The target was a DUF1569 domain-containing protein from Flavobacteriales.

Target sequence: MRKSLNDPDDVAALKQRLLNITETTERKWGRMNSAQMLCHCDKILQVGIGKIVLPRTNFLIRTIGVCAKIEMKIFSNGIPPNMPTFEVVKLKENCKFEESRDHLFATLDEFVKCLEQDNLLAEHVLFGKMSRHDWGSLQYTHINHHLNQFGV

Starting minibinder sequence: PPPLSPELRRLREELQTVMRSFMARMYRRAKQYAKKRKNGGDDDDDAAFYGSLAFDDDEFDVKDDEVDAPLDDADEDADLDVLKRLLKLLE

All structures and binding effects described here were computed, and none was measured experimentally.

The first mutant was M26F+D46E. In the binder's first helix, M26 lay against target I61, I64 and P84, while D46 in the second helix had no stable partner. Predicted affinity rose sharply, and the mutant became the running best. F26 kept the methionine's contacts and added target L60, and E46 hydrogen-bonded to target N58. Fuller coverage of the hydrophobic patch and the longer reach of glutamate may both have helped.

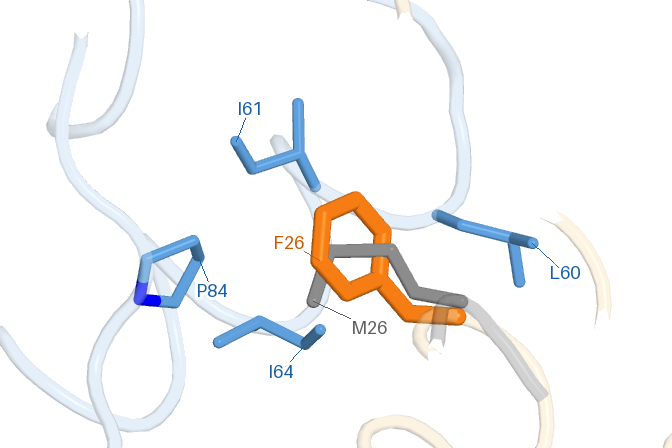
M26F beside target L60, I61, I64 and P84, with the old side chain gray, the new one orange and target residues blue. Here and below, any dashes link polar atoms that lie close in one sampled model; some don't hold up in repeat predictions, and the text doesn't count them.

L8I+R12Y changed two first-helix residues that touched target F75, with R12 also forming a salt bridge to target E71. The mutant ranked far worse than the running best. Y12 still met F75 but made no bond to E71, I8 only grazed F75, and binder L4 lost contact with it. Losing the polar link and loosening the nearby packing probably contributed.

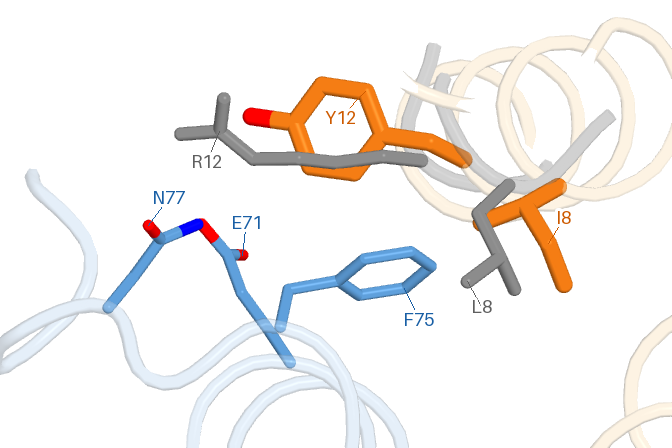
R12Y and L8I near target E71, F75 and N77.

In L11R+F22N+M23Y+L90R, the original L11 had brushed target F75, F22 had contacted target L60, T63 and I64, and M23 target I64, M83 and P84. L90, in the fourth helix, had rested on target I70 and I74. This combination scored far below the running best. It could not be placed reliably on the target, plausibly because several hydrophobic side chains had become polar or charged.

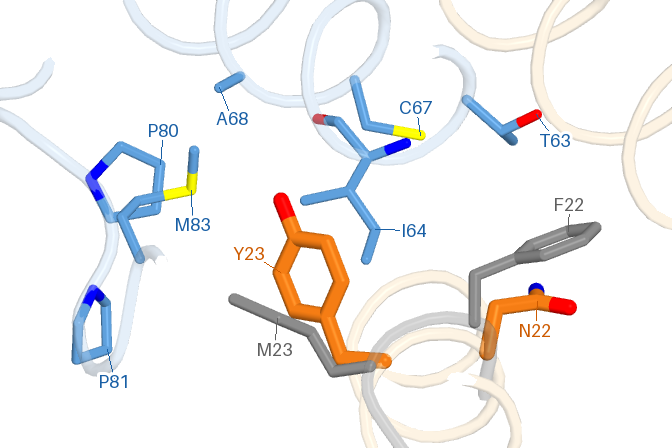
M23Y and F22N, laid onto the earlier design's pose, near target T63, I64 and M83.

F26L replaced the phenylalanine lying against target L60, I61, I64 and P84. Predicted affinity was essentially unchanged, and F26 was retained. Leucine reached the same residues, suggesting that this patch did not require an aromatic ring.

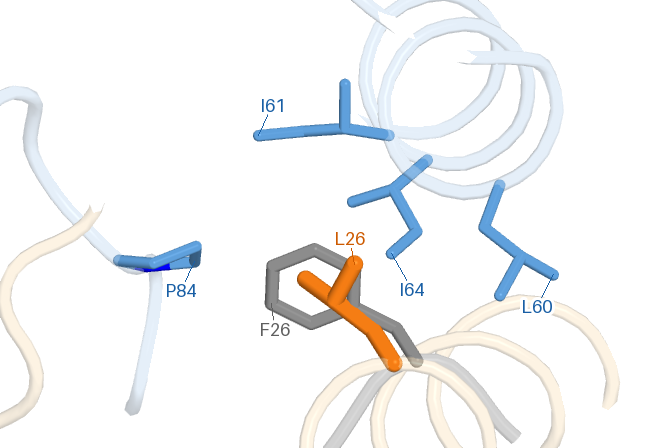
F26L with target L60, I61, I64 and P84.

M19Y altered a first-helix residue in contact with target C67 and P80. It ranked about level with the running best and was not adopted. Tyrosine added contacts with target I64 and M83 and a hydrogen bond to the backbone of target P81, while binder Q16 lost its hydrogen bond to target E71. The gains and the loss may have cancelled.

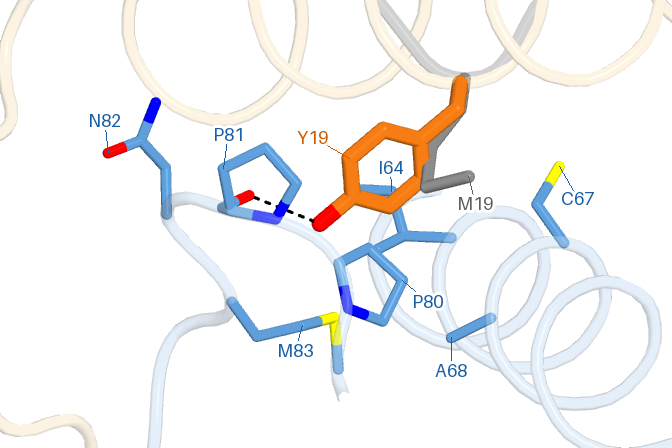
M19Y among target I64, C67, P80, P81 and M83.

G51A+L80A combined substitutions at G51, which scarcely reached target E87 from the second helix, and L80, which met target F59 from the fourth. The pair was computed to be roughly neutral and was not carried forward. A51 had no stable contact, A80 only skimmed F59, and binder L90 picked up target K69. Close packing on F59 thus appeared dispensable.

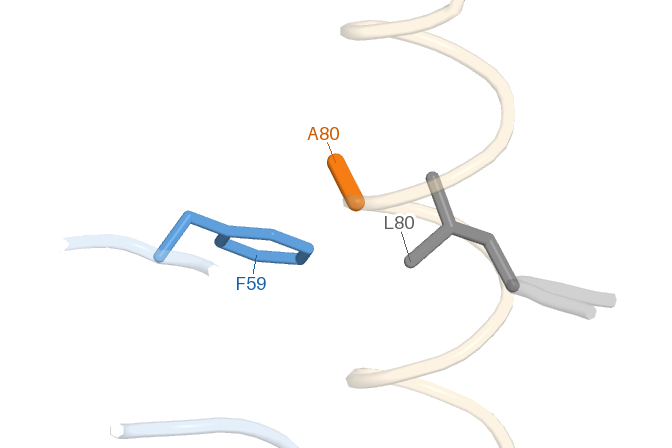
L80A beside target F59, with the old binder laid onto the new pose.

M23F+L53A replaced M23, which sat against target I64, M83 and P84, and L53, a strand residue touching target F86. Predicted affinity fell steeply. No reliable binding pose emerged, so the cause was uncertain. A rigid ring may have fitted poorly where flexible methionine had been, or alanine may have been too small to cover F86.

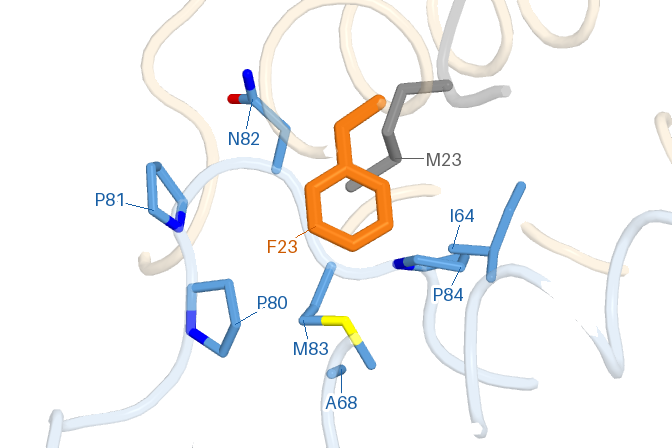
M23F near target I64, N82, M83 and P84.

Next came R12K+A54S+L86A+L90E. R12 had engaged target E71 and F75, and A54, in the binder's strand, had paired with the backbone of target T85 and touched target E87 and K90. L86 had no steady partner, and L90 contacted target I70 and I74. The mutant ranked worse. K12 lacked the salt bridge, S54 kept the backbone pairing but left K90, A86 met I70, and E90 exchanged hydrophobic packing for a salt bridge to target K69. The losses at binder positions 12 and 90 were plausible causes, although neither was isolated.

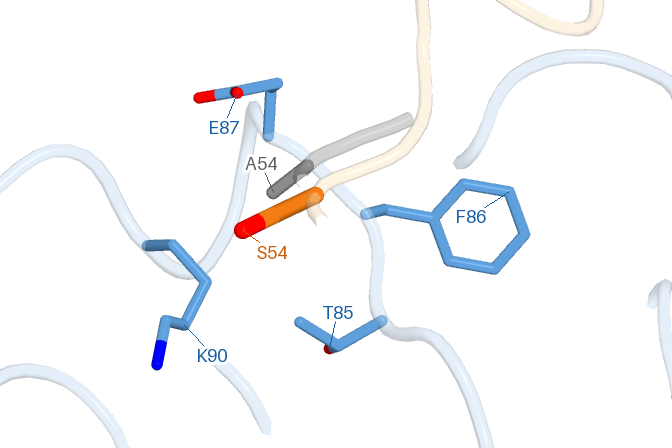
A54S alongside target T85, F86, E87 and K90.

L11V+R12I+M23L+L53Y changed the binder residues facing target F75 (L11 and R12), E71 (R12), I64, M83 and P84 (M23), and F86 (L53). It was computed to be strongly unfavorable. With no dependable pose, contacts could not explain the result, though this was another combination that replaced M23.

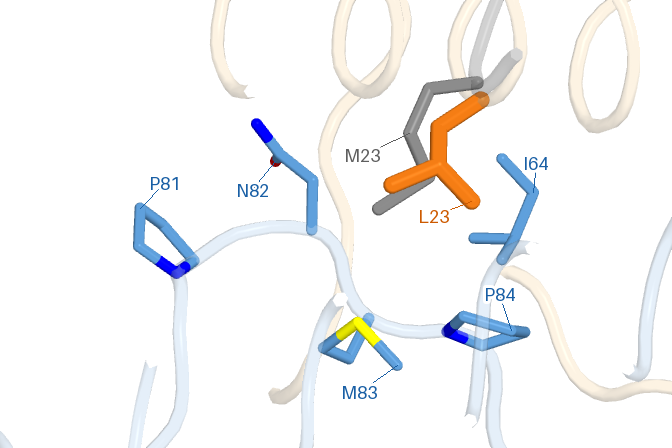
M23L near target I64, N82, M83 and P84.

In L8E+R12Q+L53V+F55L, L8 and R12 had shared target F75, R12 had paired with target E71, and L53 had touched target F86. F55, also in the strand, had no persistent contact. The mutant scored above the running best and replaced it. Q12 hydrogen-bonded to E71 and stayed on F75, V53 still met F86, E8 only grazed F75, and L55 remained free. Binder F60 also gained target N82. No single substitution could be credited, but a neutral hydrogen bond to E71 apparently sufficed in place of the salt bridge.

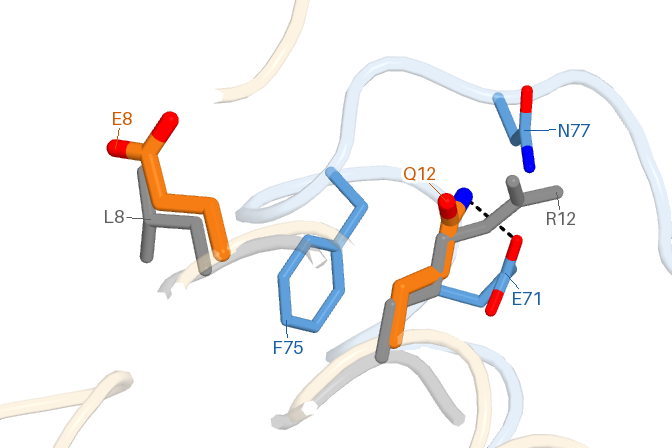
R12Q and L8E near target E71, F75 and N77.

R25I+Y27N affected the first helix, where R25 leaned on target L60 and Y27 hydrogen-bonded to the backbone of target N82. The pair was predicted to diminish binding greatly. I25 kept the L60 contact, but N27 no longer reached the target. Binder F26 also lost target I64 and P84, and binder E46 lost target N58. New contacts at binder L55 and D56 evidently did not compensate, and Y27 may have helped hold the helix in place.

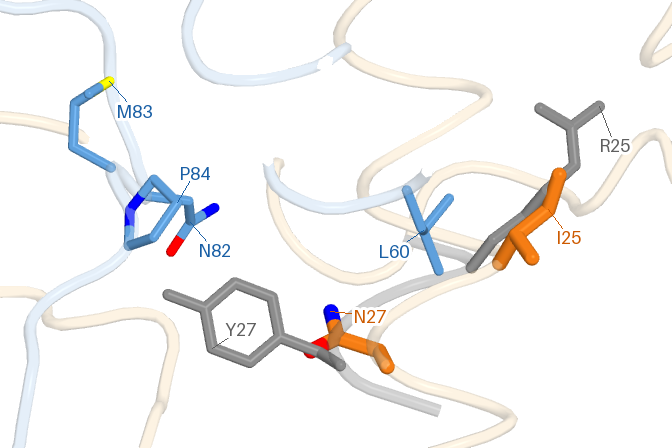
Y27N and R25I with target L60, N82, M83 and P84.

D56E lengthened a binder loop residue that formed a salt bridge with target K90. Predicted affinity rose, making this the new running best. E56 hydrogen-bonded to target H40, H142 and H146 and lay against target I79 and M83, with backbone hydrogen bonds to M83 and K90. Binder A54 and L55 gained contacts as well. Because the charge was unchanged, the extra methylene probably helped by bringing the carboxylate within reach of the histidines.

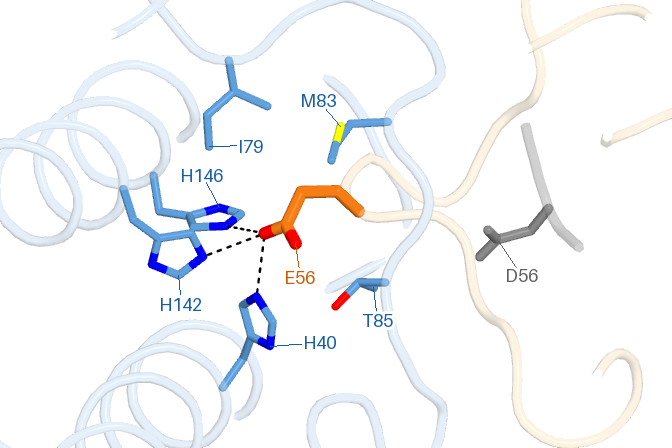
D56E with target H40, I79, M83, H142 and H146, the old binder laid onto the new pose.

Q12E+A54E put acids in place of Q12, which bonded to target E71 and touched F75, and A54, which now lay along target T85, F86, E87 and K90. The mutant scored below the running best. E12 gained a hydrogen bond to target N77 but sat close to E71, and E54 sat close to E87. Binder E56 lost its hydrogen bonds to target H40 and the M83 backbone. Repulsion between like charges could have acted at either site.

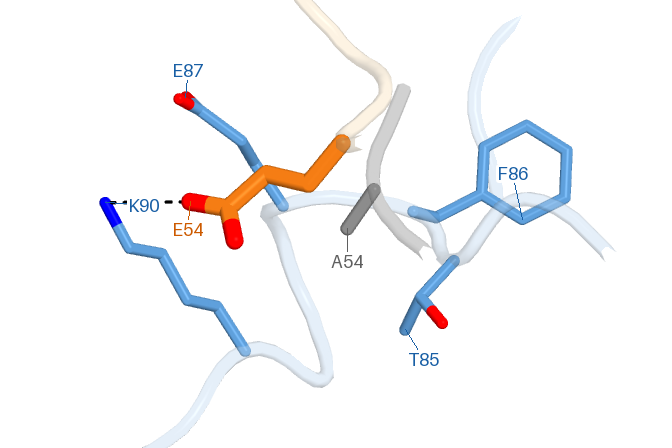
A54E, from Q12E+A54E, beside target T85, F86, E87 and K90.

A54E was then made alone, replacing the alanine paired with target T85. It was computed to be unfavorable. E54 preserved the pairing and formed a salt bridge with target K90, but again lay near target E87. Binder E56 lost the same bonds, and binder L55 lost its backbone hydrogen bond to K90. The larger, negative side chain probably repelled E87 and unsettled the adjoining binder loop.

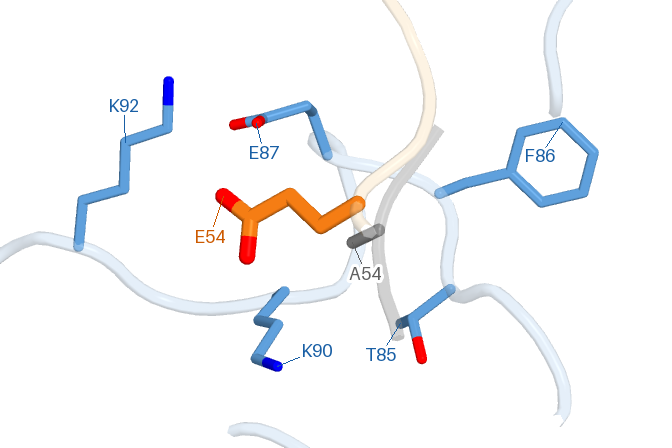
A54E with target T85, F86, E87, K90 and K92.

A54E+L90E joined the same strand substitution to one at L90, which covered target K69, I70 and I74. This mutant ranked far worse than the running best. E54 again neighbored target E87, while E90 formed salt bridges with target K69 and K73 and gave up the isoleucines. The drop exceeded that for A54E alone, suggesting that ion pairs were a poor replacement for leucine's hydrophobic packing.

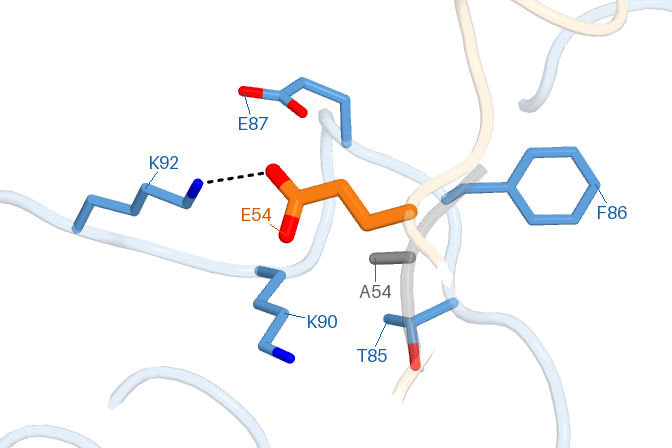
A54E, from A54E+L90E, near target T85, E87 and K90.

A54E+L71F changed the alanine beside target T85 and E87 together with a loop leucine that had no stable target contact. Predicted affinity fell. F71 also stayed off the target, E54 approached E87, and binder E56 again lost target H40, so A54E likely accounted for the decline.

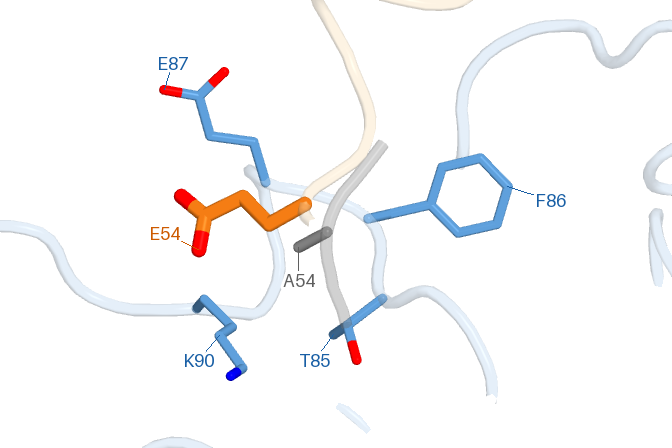
A54E, from A54E+L71F, beside target T85, F86, E87 and K90.

A54E+E91Q replaced that same alanine and the binder's terminal glutamate, which had no lasting target partner. The mutant scored below the running best. Q91 made no steady contact, while the like-charge approach to target E87 and the lost bonds of binder L55 and E56 recurred, again pointing to A54E.

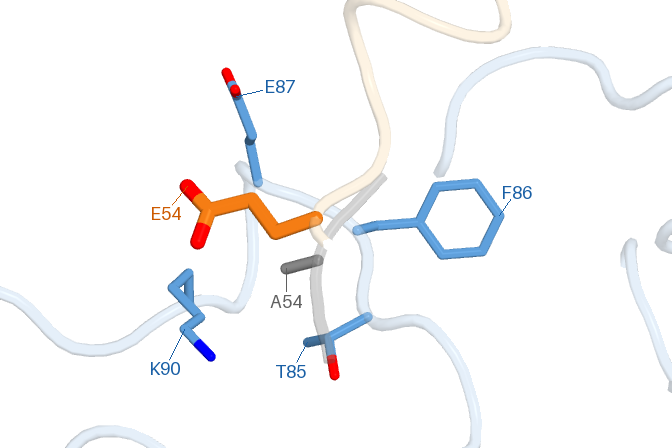
A54E, from A54E+E91Q, with target T85, F86, E87 and K90.

The best design overall was the one obtained with D56E. It carried L8E+R12Q+M26F+D46E+L53V+F55L+D56E and ranked far better than the starting design, with a confidently predicted interface.

Final sequence: PPPLSPEERRLQEELQTVMRSFMARFYRRAKQYAKKRKNGGDDDDEAAFYGSVALEDDEFDVKDDEVDAPLDDADEDADLDVLKRLLKLLE

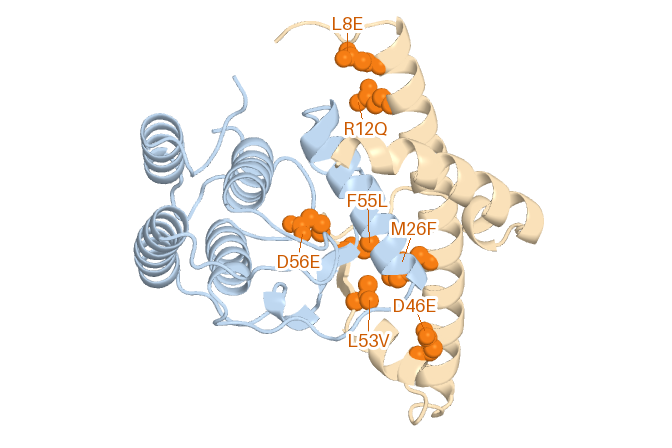
The final complex, with the target pale blue, the binder pale orange and side chains that differ from the start as orange spheres.

Overall, the predictions favored a hydrophobic face on the binder's first helix (L15, M19, F22, M23 and F26), set against the target's L60 to F75 stretch and its P80 to P84 segment. Binder position 26 accepted phenylalanine or leucine, and position 19 methionine or tyrosine. Leucine was preferred to glutamate at binder position 90, over target I70 and I74. Around this core, the favored design placed hydrogen-bonding side chains at position 12 for target E71, 27 for target N82 and 46 for target N58. A small alanine at 54 suited the strand paired with target T85, and glutamate at 56, the only substitution predicted to boost binding on its own, reached target H40, H142 and H146.

The predictions disfavored glutamate at binder position 54, next to target E87. They also disfavored combinations that removed the bond between position 12 and target E71, shortened binder Y27, or replaced binder F22 or M23, although none of those changes was tested alone.